Mutating a nanobody against a Crp-like helix-turn-helix domain protein

The surface this nanobody covers is a patchwork of helices and loops, rich in acidic side chains, with some arginines and a tyrosine among them. It belongs to a Crp-like helix-turn-helix domain protein from Hyphomicrobiales, and the sequence shown may be just one domain of it. Every structure here, and every gain, loss or tie, comes from computation rather than measurement.

Target: MHIHERLARWLLMSHDRVDGDEIILTHDFIALMLGVRRPSITTGLHLLEGKKLVRSERGRITIRDRRGLEDFAGEAYGKPEEEYSQLFGPQN

Starting nanobody: QVQLQESGGGLVQAGGSLRLSCAASGRTSILNAMGWFRQAPGKEREFVTAISLYDPSTNYADSVKGRFTISRDNAKNTAYLQMNSLKPEDTAVYYCAGTKSSLLGISSKYRYWGQGTQVTVSS

Predicted structure:
């Protein structure tokens, strides 16, 4: 799984948990959670901004195109959730 | 902020039909899908059905397939649940729910909830 798709998944998961479209995070925190160096996060966010999927500001990331971000993440978002549901869902 | 309001619940005989409505208001453009959950006395809340607001995709729990139909009217920001062939086991509080996610059948992705409407199916 590419780091940029993992970043997109992480942003989508965070967006799922908040009201509205703003996620209050730092690049250092995201880098820690993804196990990568901060420049990799900065580069990934610039890529997503260039595609008009997000807006990255000091301490804040805004989701601009949720559906586009899901498309960018591909199987990194949705596939794990569907597999978890099948493995741990109701047993009768 | 999104608000959801259910209507159309009530008492009905087994074998009968009801139609529920859910009107969304506020920042409804953040929603990707709307759906219905239900909770019977003493049971956990369970997924019933959901519909995408942007394409024809739907998802139905096995227990309601063939009996329930979800639909939407995007001009009114409203989702509808047509419930046919009702059984006493369908008795529950029905909740409208909304999600920003395209994952229709994943209950943990539903963040916006109505207050619920009672459906009672008598034998």

Residues are numbered sequentially along each chain, not by an antibody scheme. At the start, the binder's CDR3 makes most of the contacts, reaching the target from H15 to G20 and around R66, E70, Y77 and E81. CDR1 meets the target's D21, and both CDR1 and CDR2 touch its R67. Each trial mutates the best design so far and is compared with it.

Trial 1. L103F scores far below the starting design. The CDR3 leucine rests against the target's Y77, G78 and E81, whereas the phenylalanine variant cannot be placed with confidence. The larger ring may be awkward in this version of the loop, but the cause is uncertain.

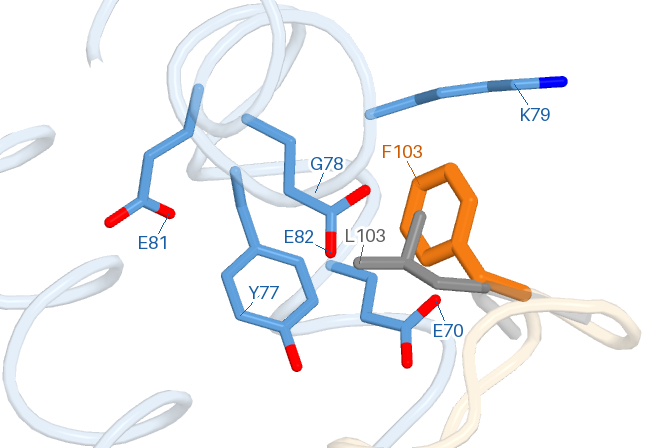
L103F beside the target's Y77, G78 and E81, with the old side chain in gray, the new one in orange and target residues in blue. Here and below, any dashes link polar atoms that lie close in one sampled model; some don't hold up in repeat predictions, and the text doesn't count them.

Trial 2. K100I underperforms in silico. This CDR3 lysine lies against the target's H15 and hydrogen bonds to the backbone of H15, V18 and G20. The variant has no reliable pose, plausibly because isoleucine lacks both the reach and the amino group needed to engage backbone carbonyls.

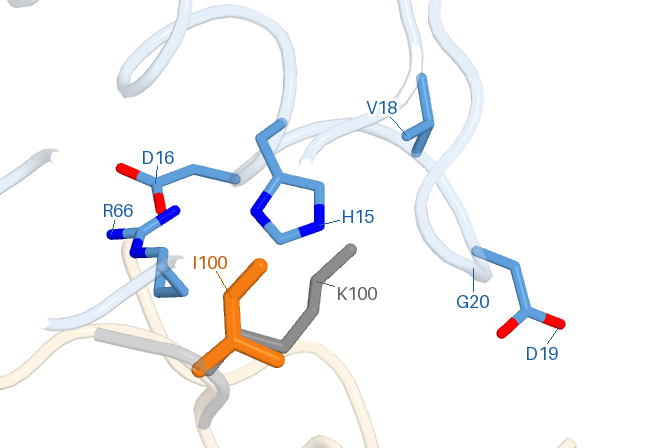
K100I laid onto the earlier design's pose, near the target's H15, V18 and G20.

Trial 3. With S101D, the nanobody is expected to be a much weaker binder. The CDR3 serine hydrogen bonds to the target's Y77, and with aspartate the binding mode becomes uncertain. A larger, charged group probably fits poorly where a small hydroxyl sat.

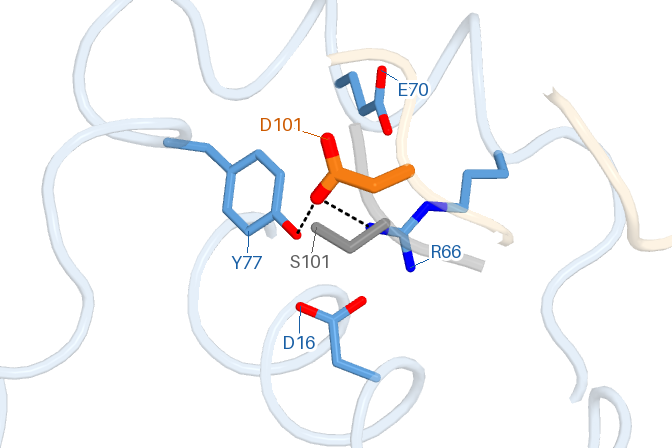
S101D with the target's D16, R66, E70 and Y77.

Trial 4. R111F outperforms the starting design in silico and becomes the best design so far. The CDR3 arginine lies against the target's R17 and V18 and hydrogen bonds to the R17 backbone. Phenylalanine gives up that bond but extends its contact to D19. Elsewhere, the binder's Q1 gains a backbone hydrogen bond to D19, its Y112 settles against D19, and its S107 bonds to the backbone of the target's N92. A neutral ring may suit this spot better than a positive charge beside R17.

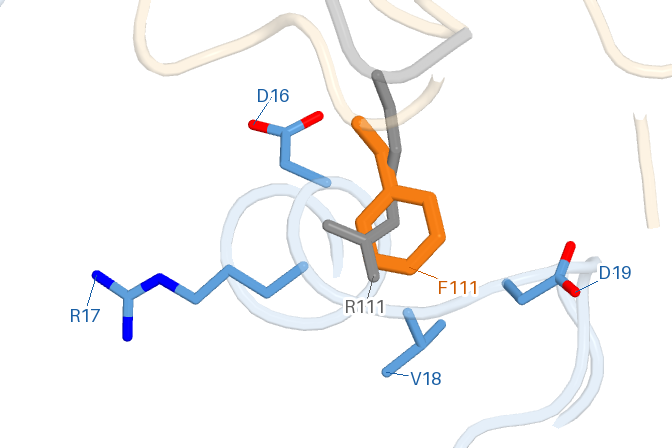
R111F with the target's R17, V18 and D19.

Trial 5. S108T/K109A ranks better, and both CDR3 mutations are carried forward alongside F111. The serine only grazes the target's N92, and threonine similarly brushes D16, R17 and Q91. The lysine lies against the target's D16, Y77 and E81, forming salt bridges with the acids, while alanine keeps only a faint touch on D16 and Y77. The binder's Y54 also loosens from the target's R67. These losses do not explain the gain, and neither mutation can be credited alone. Exposed salt bridges can be worth little, since charged groups must shed water to form them.

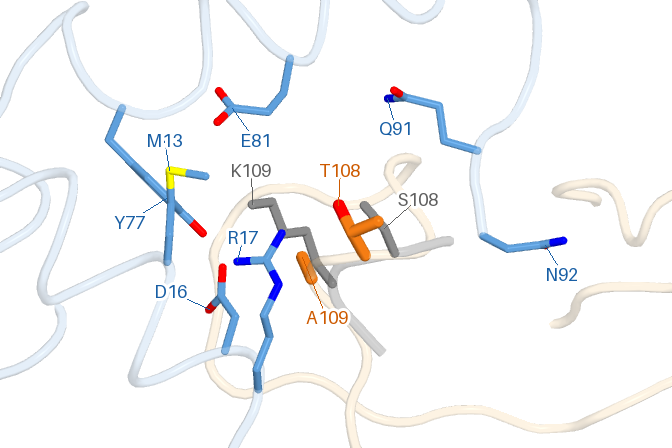
S108T/K109A with the target's D16, R17, Y77, E81, Q91 and N92.

Trial 6. The reversion F111R scores below the best design so far. Arginine touches the target's R17, V18 and D19, as phenylalanine does, and even restores the hydrogen bond to the R17 backbone. The ring is thus preferred in both backgrounds, which suggests that side-chain character matters more here than an extra bond.

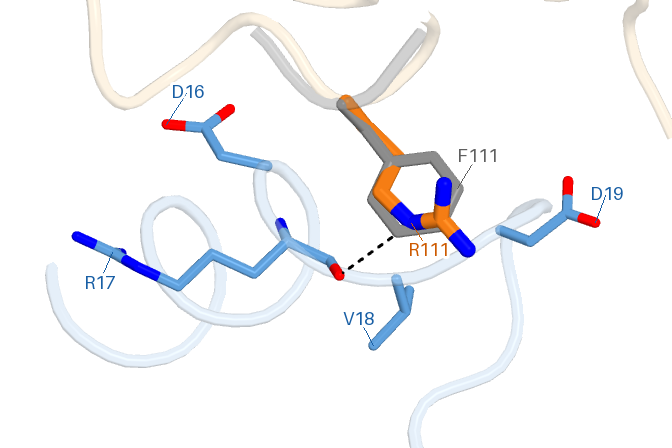
F111R with the target's R17, V18 and D19.

Trial 7. S101N ranks far worse. In the best design so far, the serine hydrogen bonds to the target's R66 and Y77. Asparagine presses against both but bonds only to Y77. Since a neutral amide fares badly just as aspartate does, size or geometry is a likelier problem than charge alone.

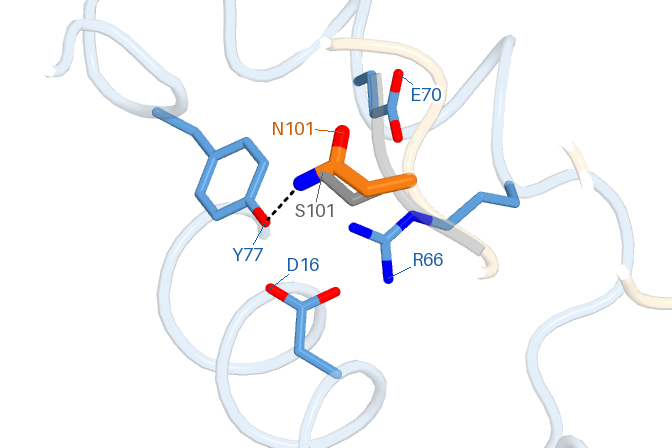
S101N with the target's R66, E70 and Y77.

Trial 8. R27S/Y112L underperforms by a wide margin in silico. In CDR1, R27 loses its salt bridge to the target's D21. In CDR3, Y112 loses its hold on the target's D19 and its hydrogen bond to the G20 backbone. Neither replacement keeps a lasting contact, and the binder's F111 slips off R17 and V18. New contacts from the binder's S102 and I106 apparently cannot offset the weakened grip on this loop, though the two mutations' shares are unknown.

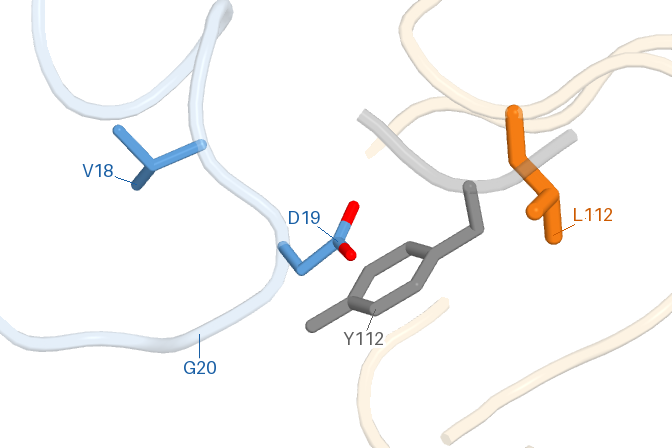
Y112L with the target's V18, D19 and G20.

Trial 9. I106R/Y110H is expected to be a far weaker binder. Of these CDR3 residues, I106 leans on the target's E81 and Y110 just brushes its D16. Arginine might seem a natural partner for E81, but the variant yields no trustworthy pose, and the loss cannot be assigned to either mutation.

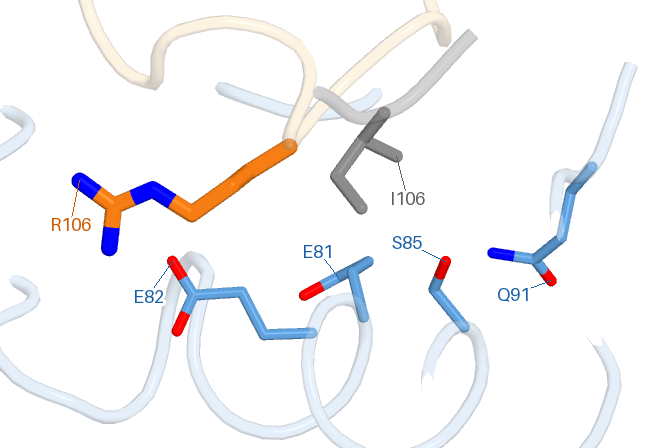
I106R laid onto the earlier design's pose, near the target's E81, E82 and S85.

Trial 10. Y112F scores far below the best design so far. The ring still lies against the target's D19, but the hydrogen bonds to D19 and the G20 backbone disappear, while the binder's I106 picks up the target's G78. Only a hydroxyl has been removed, so that group very likely supplies much of the tyrosine's value.

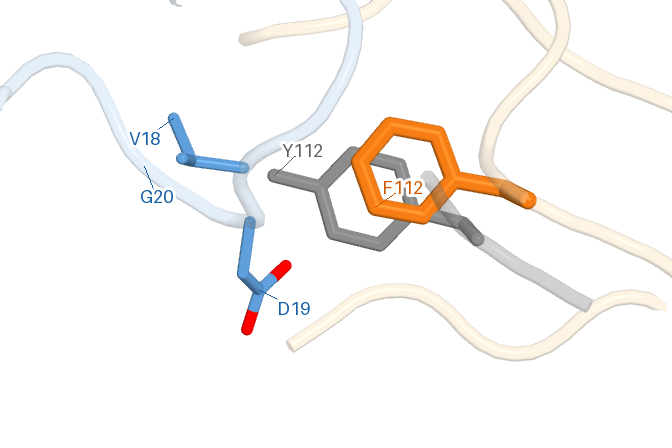
Y112F with the target's V18, D19 and G20.

Trial 11. For S102E, the ranking is much worse. This CDR3 serine hydrogen bonds to the target's E70 through both side chain and backbone. Glutamate keeps the backbone bond and gains a salt bridge with the target's R67, but brings negative charge close to E70 and D71. The binder's S101 also switches its bond from Y77 to E70. Repulsion and the lost hydroxyl probably outweigh the new salt bridge.

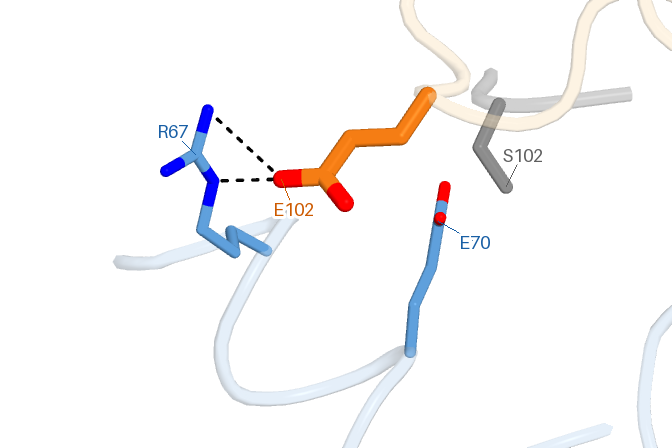
S102E with the target's R67 and E70.

Trial 12. L103F/S107Y ranks about level with the best design so far and is not kept. Phenylalanine covers the target's Y77 and G78 as leucine does, and the binder's I106 now touches them too. CDR3 position 107 makes no persistent contact as either serine or tyrosine. The contrast with trial 1 suggests that tolerance of F103 depends on context, whether the mutations kept since then or the accompanying Y107.

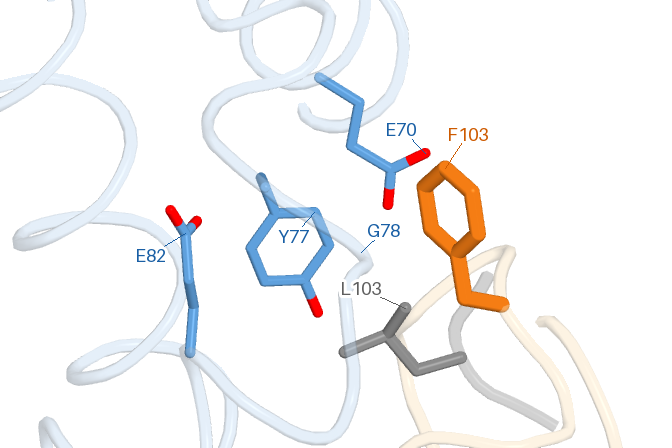
L103F with the target's Y77 and G78.

Trial 13. I30S/I106N underperforms in silico. In CDR1, I30 rests on the target's G20, and serine lets go of it. I106 lies against the target's E81, whereas asparagine merely skims G78. The binder also loses R27's salt bridge with D21 and Y112's bond to the G20 backbone. Replacing hydrophobic side chains with polar ones may loosen either site, or both.

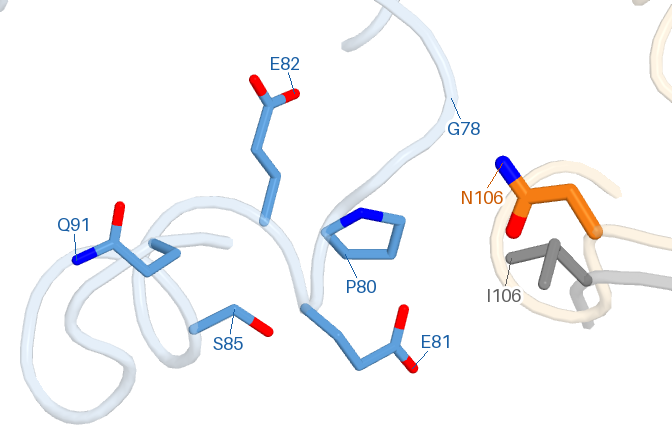
I106N with the target's G78, E81 and S85.

Trial 14. I30R/S107Y scores below the best design so far. Arginine keeps the isoleucine's contact with the target's G20 and forms a salt bridge with D21, but the binder's R27 loses its own, so the bridge simply changes hands. Unlike serine, Y107 reaches the target's S85 and P90, with a backbone hydrogen bond to S85. The added contacts do not account for the decline.

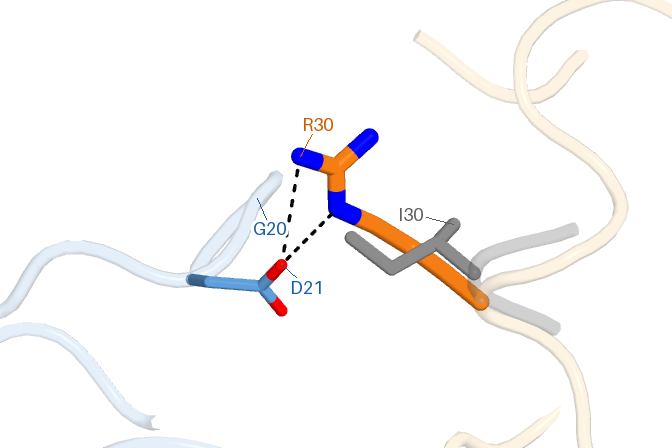
I30R with the target's G20 and D21.

Trial 15. Y110I ranks far worse. The tyrosine has only a glancing contact with the target's D16, yet without it the nanobody cannot be positioned reliably. So light a contact does not explain the drop. The ring may instead support the shape of CDR3, which would also fit trial 9.

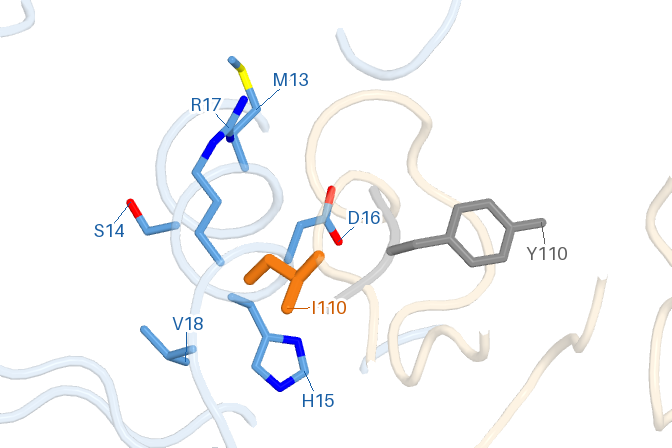
Y110I laid onto the earlier design's pose, near the target's H15, D16 and R17.

Trial 16. Y54K/A109N is expected to be a weaker binder. In CDR2, Y54 lightly touches the target's R67, and lysine makes no stable contact. Asparagine sits more firmly against the target's D16 than alanine does. Positive charge near R67 or added bulk at position 109 could be responsible, but the pair does not separate them.

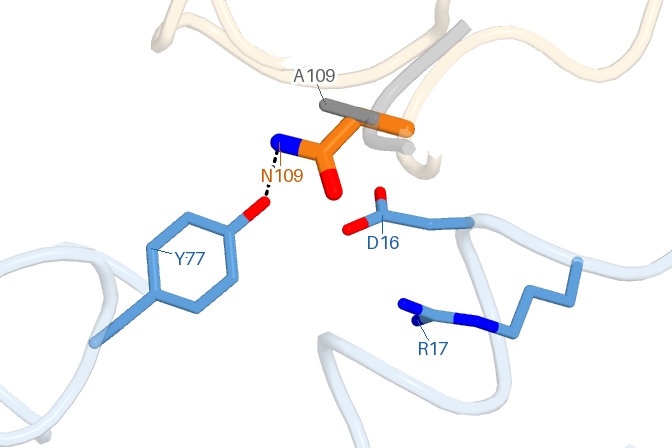
A109N with the target's D16, R17 and Y77.

Trial 17. F111D scores far below the best design so far. The ring spanning the target's R17, V18 and D19 is gone, and no dependable pose remains. Aspartate offers little nonpolar surface and may be repelled by the target's D16 and D19.

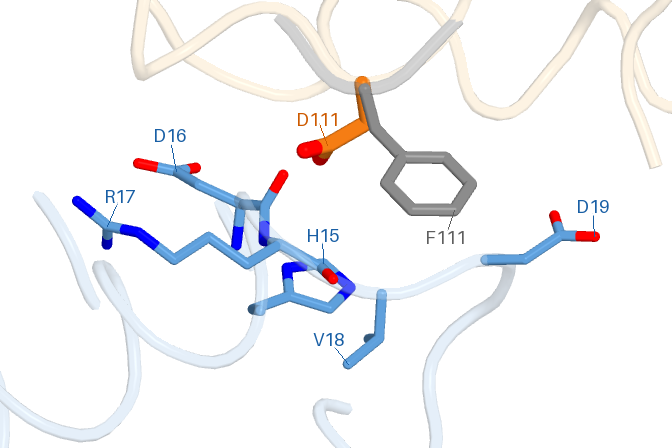
F111D laid onto the earlier design's pose, near the target's D16, R17, V18 and D19.

The best design overall comes from trial 5 and carries S108T/K109A/R111F. It ranks far better than the start, and its predicted interface is moderately confident.

Final nanobody: QVQLQESGGGLVQAGGSLRLSCAASGRTSILNAMGWFRQAPGKEREFVTAISLYDPSTNYADSVKGRFTISRDNAKNTAYLQMNSLKPEDTAVYYCAGTKSSLLGISTAYFYWGQGTQVTVSS

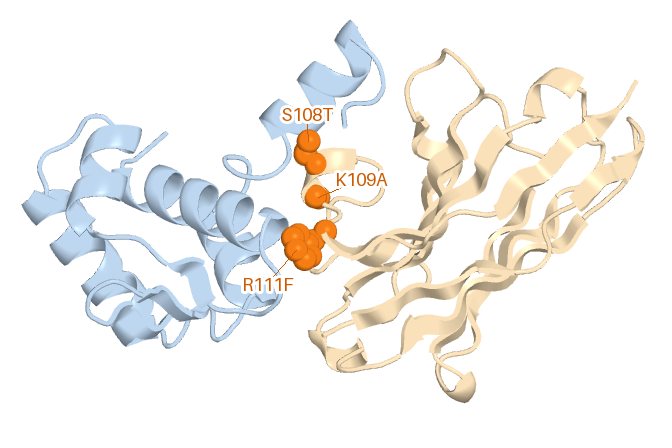
The final complex, with the target in pale blue, the binder in pale orange and side chains that differ from the start as orange spheres.

The predictions favor a binder that holds the target's H15 to D21 stretch with a long hydrogen-bond donor at position 100 (lysine), a neutral ring at 111 (phenylalanine) and a hydroxyl-bearing ring at 112 (tyrosine). Against the target's R66, E70 and Y77, they favor small serines at binder positions 101 and 102. The binder's Y110 is worth keeping despite its slight contact, and L103 is the safer choice over the target's Y77 and G78. Support for the binder's R27, I30, Y54 and I106, and for T108 with A109, comes only from paired mutations.

The predictions disfavor acidic side chains at binder positions 101, 102 and 111, arginine at 111, and even modest changes such as S101N and Y112F. Although this surface is rich in acids, adding a salt bridge is no dependable route to stronger predicted binding.